# Designing a minibinder for holo-[acyl-carrier-protein] synthase

The target is holo-[acyl-carrier-protein] synthase from Eubacteriales, an enzyme that activates acyl carrier protein. The site lies mostly across its β-strands, and the starting design, a 72-residue minibinder, meets it with helices 1 and 3. All structures and outcomes here are computed, not measured in an experiment.

Target sequence (possibly a single domain): MIAGIGMDMVEIHRVVKACERAAFLKKYFTEAERELIAVDLKRAADNFAVKEAVSKMFGTGFREISPIDIECLRDKLGKPYVNLYGKAAEYKRLLSIDEIYVTITNTRELSAAVAVGETKNEISYESRTDEGD

Starting design: MSEREREREREKKILRLLYEQAVYDFGIDITFEEFEELVIAKLEGMKDFSGKSIKKLGKAILEVILEAIEKQ

The predicted pose of the binder on its target:
Amino acid sequence: MIAGIGMDMVEIHRVVKACERAAFLKKYFTEAERELIAVDLKRAADNFAVKEAVSKMFGTGFREISPIDIECLRDKLGKPYVNLYGKAAEYKRLLSIDEIYVTITNTRELSAAVAVGETKNEISYESRTDEGD
Amino acid sequence: MSEREREREREKKILRLLYEQAVYDFGIDITFEEFEELVIAKLEGMKDFSGKSIKKLGKAILEVILEAIEKQ
Repeated sequence: MIAGIGMDMVEIHRVVKACERAAFLKKYFTEAERELIAVDLKRAADNFAVKEAVSKMFGTGFREISPIDIECLRDKLGKPYVNLYGKAAEYKRLLSIDEIYVTITNTRELSAAVAVGETKNEISYESRTDEGD
Repeated sequence: MSEREREREREKKILRLLYEQAVYDFGIDITFEEFEELVIAKLEGMKDFSGKSIKKLGKAILEVILEAIEKQ
């Protein structure tokens, strides 16, 4: 069952420009992510889009979840995946999310991502909305 | 319900929810029917995509949304 879904996109040049500041990099990206970014600066925009999509998947935005707690890396085939820490890990558990799928695509100007959270539980967010406000 | 019916329901929910987010967050002005047709066409062009079907669907949806935004 779908427990949550989010998408977002960011302007690549805006994120790349922000990465000129070391404080931005350290605030928003883990050490492992910064290693990816050092090889290819566009990865910062890709990863930022993933962090936004995951925060929307939780329904929180970055008000309650720090972007650094949503780490996006690449597997051996180059495919993106996420590791969660802190408040992000707590929300995954609270929402009974068993699997998180992320995908990324780009234009020349935009990085876009989707995050899909699934649960084995038959009770989902959509089922709860039938109960009222 | 069968595994195939469950997969179809999952795909329909993903398609609807992401379309609604694209309308509200990014102001795309195509109809859901147009969006659905474009996503199906993208999926047909992705025969060689390796990976889970949910990721393939997500990528097709993102490409359709990005193309719709670029036309606006």

Every mutation is in the binder, and each candidate is built from, and compared with, the best design so far.

## 1. Lys13Asn + Leu62Tyr

Q: What follows from putting asparagine in helix 1 and tyrosine in helix 3?

A: This candidate is expected to be a far weaker binder. Originally, Lys13 touches target Ile2, and Leu62 rests among target Thr103, Thr105 and Ala112 to Val114. The mutant has no reliable placement on the target, so neither mutation can be singled out.

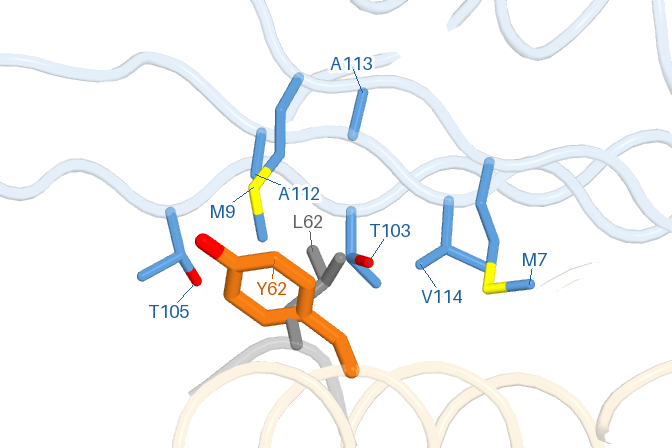
Leu62Tyr near target Thr103, Thr105 and Val114, with the old side chain gray, the new one orange and target residues blue. In every panel, a dashed line is a polar contact in that particular model; the text follows the consensus of the predictions, so the two can differ.

## 2. Leu18Lys + Lys52Arg

Q: How does lysine in helix 1 combine with arginine in a loop?

A: A far weaker binder is expected, again with no dependable bound structure. Leu18 had nestled against target Ile5, Met7 and Val114, and Lys52 against target Tyr101. Pushing a charge into Leu18's hydrophobic patch is the likelier problem.

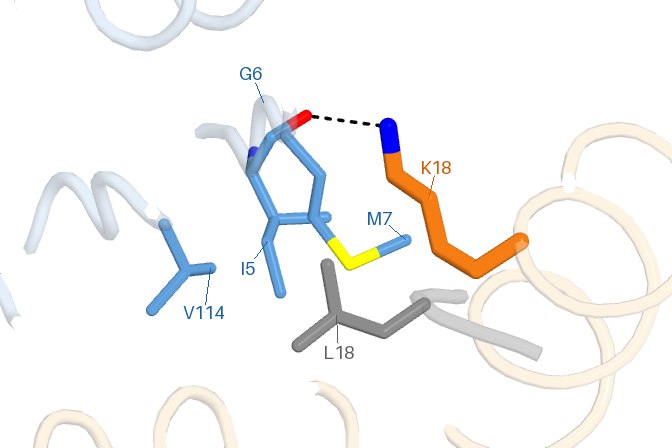
Leu18Lys beside target Ile5, Met7 and Val114.

## 3. Lys55Glu + Glu63Arg

Q: What do two charge reversals in helix 3 do?

A: The result is expected to be a stronger binder and becomes the best design so far. Lys55 had touched target Tyr101 and hydrogen-bonded to the backbone of target Pro80. Glu55 instead forms a salt bridge with target Lys79, and its backbone bonds to target Thr103. Position 63 only grazes target Thr105 either way, so the new charge pair is the more plausible cause.

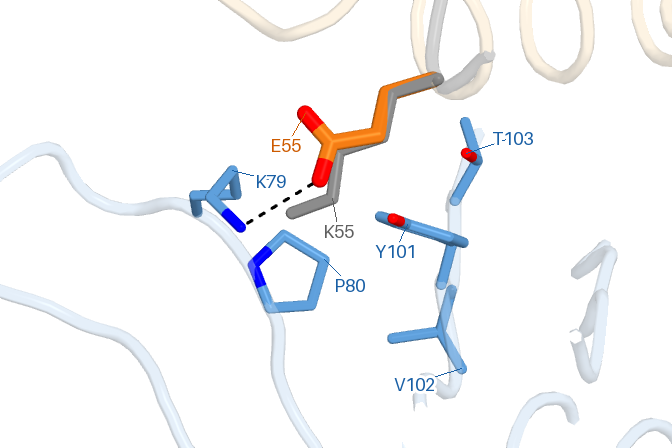
Lys55Glu with target Lys79, Pro80, Tyr101 and Thr103.

## 4. Leu17Tyr + Leu62Ala

Q: What if one leucine grows and another shrinks?

A: The candidate is expected to bind more weakly. Tyr17 keeps the contact with target Ile5, but Ala62 scarcely reaches target Thr105, Ala112 and Val114, which leucine covered. That lost packing probably matters.

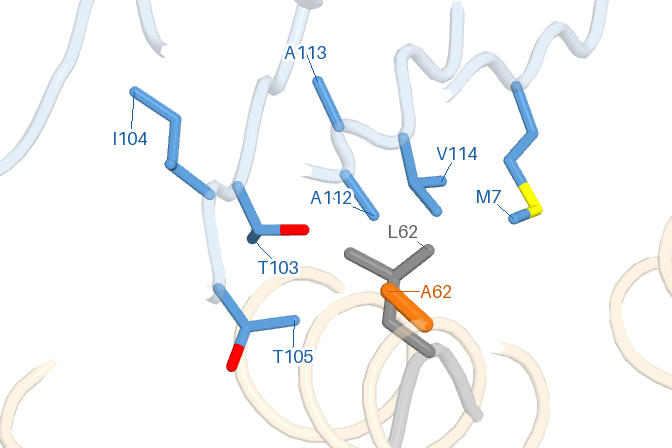
Leu62Ala opposite target Thr105, Ala112 and Val114.

## 5. Leu62Tyr + Leu66Phe

Q: How do two aromatic rings fare on helix 3?

A: They are expected to make a far weaker binder. Tyr62 adds hydrogen bonds to the backbone of target Asp8 and Ala113, and Phe66 trades target Leu110 for Thr105. Meanwhile, helix 1 loses contacts with target Ile2, Ile5 and Met7, suggesting that the extra bulk shifts the binder.

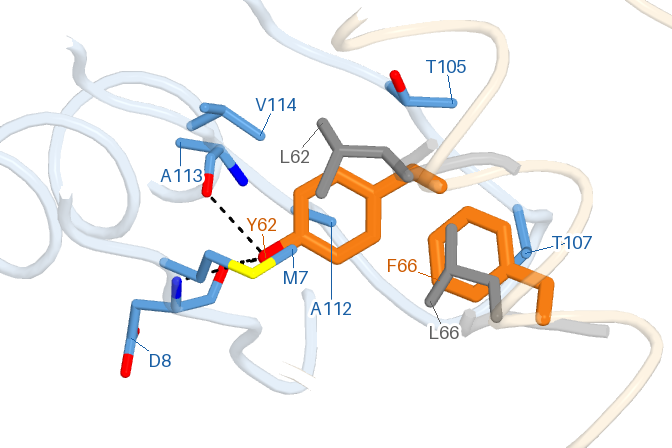
Leu62Tyr + Leu66Phe near target Met7, Asp8, Thr105 and Ala113.

## 6. Lys59Gly + Ile69Leu

Q: What comes of removing one helix 3 side chain and reshaping another?

A: Binding is expected to be about the same, and the best design so far stays. Gly59 gives up lysine's packing on target Thr103 and its bond to the backbone of target Ile104, while Leu69 still meets target Met9. New contacts from binder Arg63 and Leu66 may compensate.

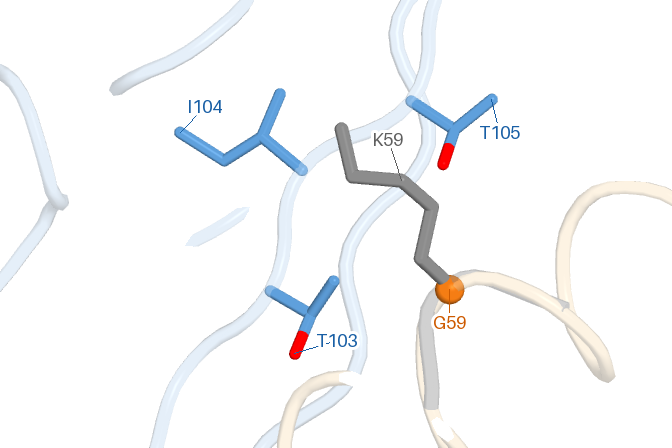
Lys59Gly beside target Thr103, Ile104 and Thr105.

## 7. Leu17Arg + Phe26Leu

Q: How does helix 1 respond to gaining a charge and losing a ring?

A: A weaker binder is expected. Arg17 still touches target Ile5, though a charge may suit that nonpolar neighbor poorly. Phe26 had spanned target Met7 and Met9, whereas the smaller leucine reaches only Met9.

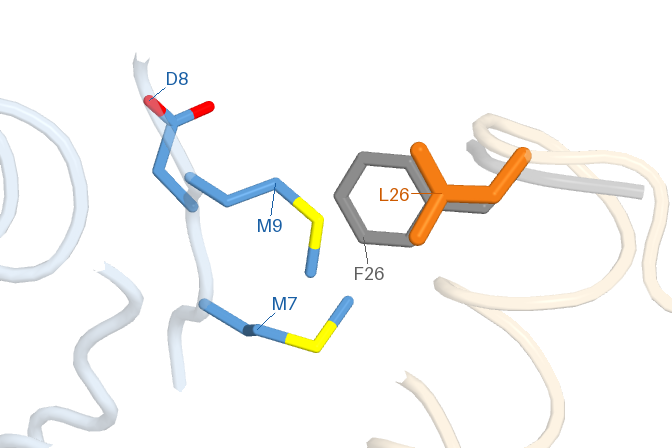
Phe26Leu near target Met7 and Met9.

## 8. Ala22Lys + Lys59Arg

Q: What is the effect of lysine on helix 1 and arginine on helix 3?

A: This pair is expected to give a far weaker binder. Ala22 only brushed target Met7; Lys22 presses against it and brings positive charge close to target Lys56. Arg59 stays on target Thr103 but loses the bond to target Ile104. Candidate 6 tolerated that loss, which points toward repulsion at position 22.

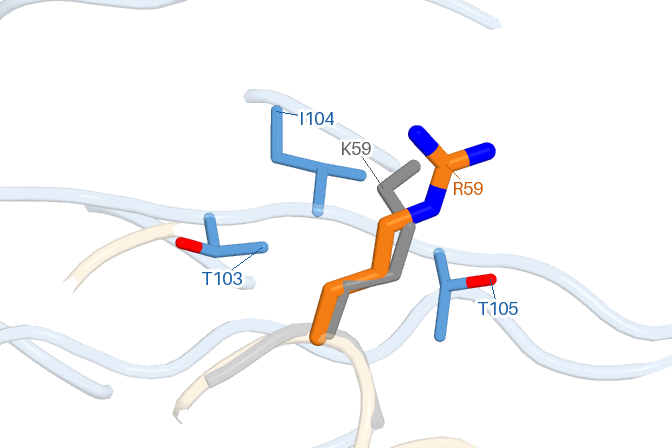
Lys59Arg with target Thr103, Ile104 and Thr105.

## 9. Glu55Arg + Glu70Asp

Q: What happens when two helix 3 glutamates are replaced?

A: The candidate is expected to be a weaker binder. Arg55 bonds to the backbone of target Pro80 and Val102 but forfeits the salt bridge with target Lys79. Position 70 makes no lasting contact before or after, so this supports a preference for negative charge at 55.

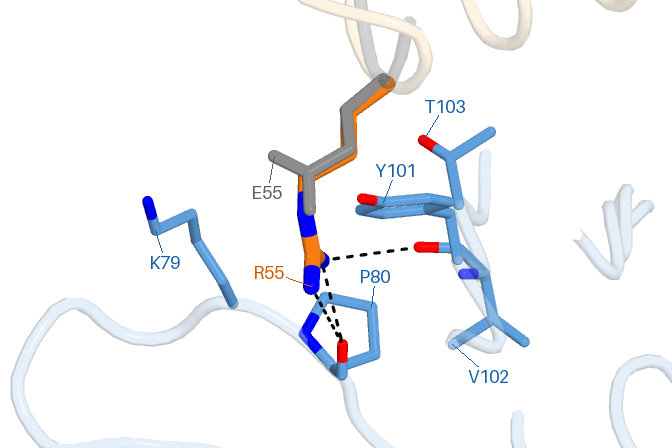
Glu55Arg beside target Lys79, Pro80 and Val102.

## 10. Ile14Ala + Arg63Ser

Q: How does the design take a smaller side chain on each helix?

A: It is expected to become a far weaker binder. Ala14 keeps target Ile2 but loses Ile5, and Ser63 drops a faint contact with target Thr105. Binder Arg10, Lys13 and Leu17 also lose contacts, as though helix 1 has slipped.

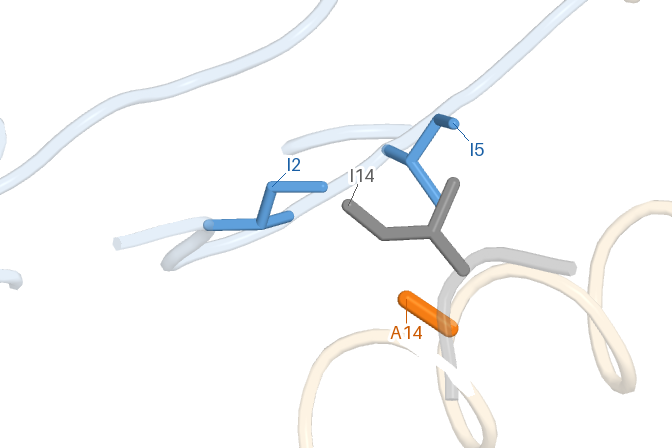
Ile14Ala near target Ile2 and Ile5, with the old binder laid onto the new pose.

## 11. Leu18Met + Asp25Tyr

Q: What do methionine and tyrosine bring to helix 1?

A: Together they are expected to make a weaker binder. Met18 retains leucine's partners, target Ile5, Met7 and Val114. Tyr25 lies against target Lys56 without aspartate's salt bridge, and binder Leu62 loses target Met7. The contacts do not settle which mutation is responsible.

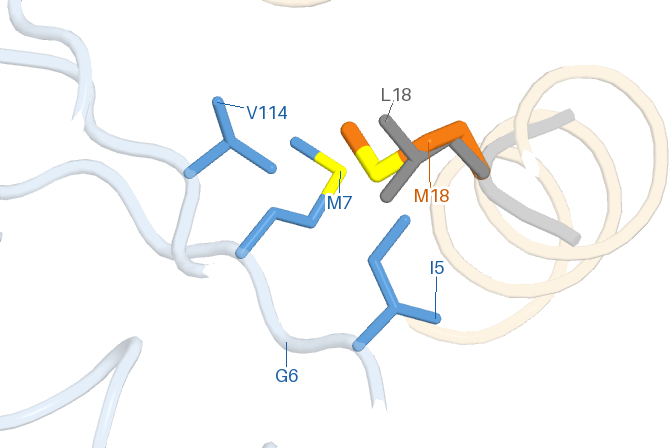
Leu18Met against target Ile5, Met7 and Val114.

## 12. Lys13Arg + Leu66Arg

Q: What does an added arginine on each helix do?

A: A far weaker binder is expected, with no trustworthy position on the target. Lys13Arg, beside target Ile2, conserves charge. Leu66Arg seems more disruptive, since it puts a charge where leucine met target Met9, Thr107, Leu110 and Ala112.

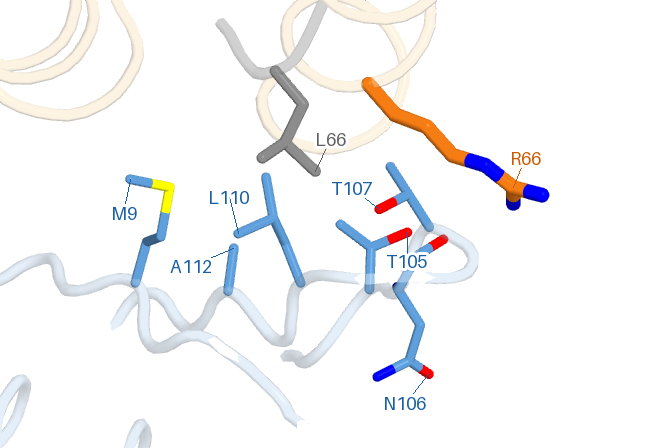
Leu66Arg near target Met9, Thr107, Leu110 and Ala112.

## 13. Gln21Phe + Ile65Glu

Q: What if a polar residue turns hydrophobic and a hydrophobic one turns acidic?

A: The outcome is expected to be a weaker binder. Phe21 touches target Gly6, Met7 and Lys56, but its ring cannot make glutamine's hydrogen bonds to the backbone of target Ile5 and Met7. Glu65 places a charge against target Met7, where isoleucine sat. Either could be costly.

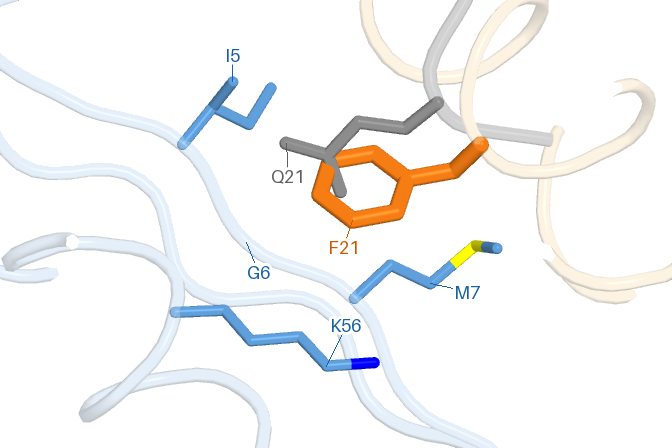
Gln21Phe beside target Ile5, Gly6, Met7 and Lys56.

## 14. Lys13Ile + Ile14Gly

Q: How do adjacent isoleucine and glycine mutations affect helix 1?

A: This candidate is expected to be a far weaker binder, and its placement is uncertain. Both original residues touched target Ile2, and Ile14 also reached target Ile5. Glycine removes that side chain and may destabilize the helix.

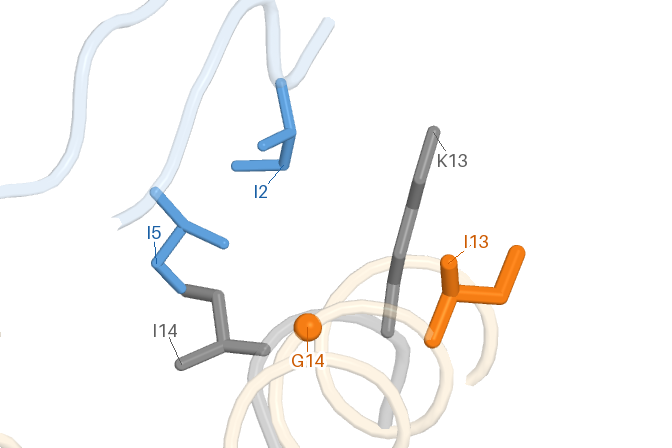
Lys13Ile + Ile14Gly near target Ile2 and Ile5, with the variant laid onto the earlier design's pose.

## 15. Asp25Gln + Gly58Ile

Q: What results from neutralizing an aspartate and giving a glycine a side chain?

A: A stronger binder is expected, and it becomes the best design so far. Gly58 hardly reached the target, whereas Ile58 packs against target Tyr101, Val102, Thr103 and Val114, apparently filling a gap. Gln25 exchanges the salt bridge with target Lys56 for a hydrogen bond to the backbone of target Met7. Either mutation, or both, may supply the gain.

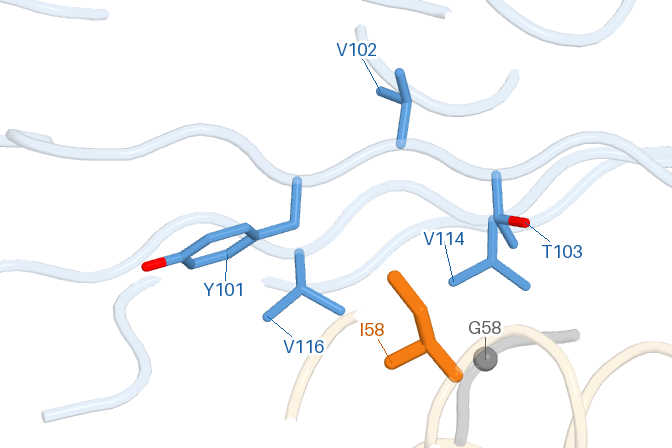
Gly58Ile among target Tyr101, Val102, Thr103 and Val114.

## 16. Ile14Val + Leu17Tyr

Q: What do valine and tyrosine do a turn apart on helix 1?

A: They are expected to yield a weaker binder. Val14 keeps target Ile2 and adds Ile5, while Tyr17 leaves Ile2 to pack against Ile5 and bond to its backbone. However, binder Gln21 loses its packing and Gln25 its bond to target Met7, which may outweigh the gains.

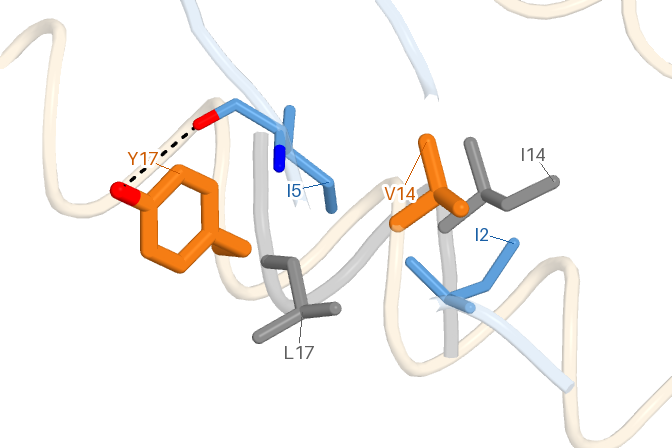
Ile14Val + Leu17Tyr beside target Ile2 and Ile5.

## What the target wants

The best design overall is candidate 15, carrying Asp25Gln + Lys55Glu + Gly58Ile + Glu63Arg. It is expected to be a far stronger binder than the starting design, and its interface is modelled with confidence.

Final design: MSEREREREREKKILRLLYEQAVYQFGIDITFEEFEELVIAKLEGMKDFSGKSIEKLIKAILRVILEAIEKQ

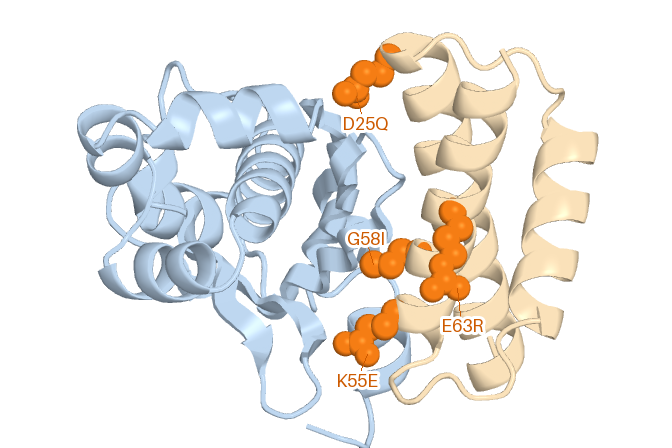
The final complex, with the target pale blue, the binder pale orange and side chains that differ from the start as orange spheres.

Since mutations came in pairs, preferences at single positions are inferences. The predictions favor hydrophobic side chains over the target's strands: binder Ile14, Leu17, Leu18 and Phe26 along target Ile2, Ile5, Met7 and Met9, and binder Ile58, Leu62, Ile65 and Leu66 across target Tyr101 to Thr107, Ala112 to Val114 and the same methionines. They also favor an acid at binder position 55, facing target Lys79, and glutamines at 21 and 25, near target Met7. Binder positions 59 and 69 look more forgiving.

The predictions disfavor charges at binder positions 17, 18, 65 and 66, positive charge at 22 or 55, smaller side chains at 14, 26 or 62, and aromatic rings at 17, 21, 25, 62 or 66.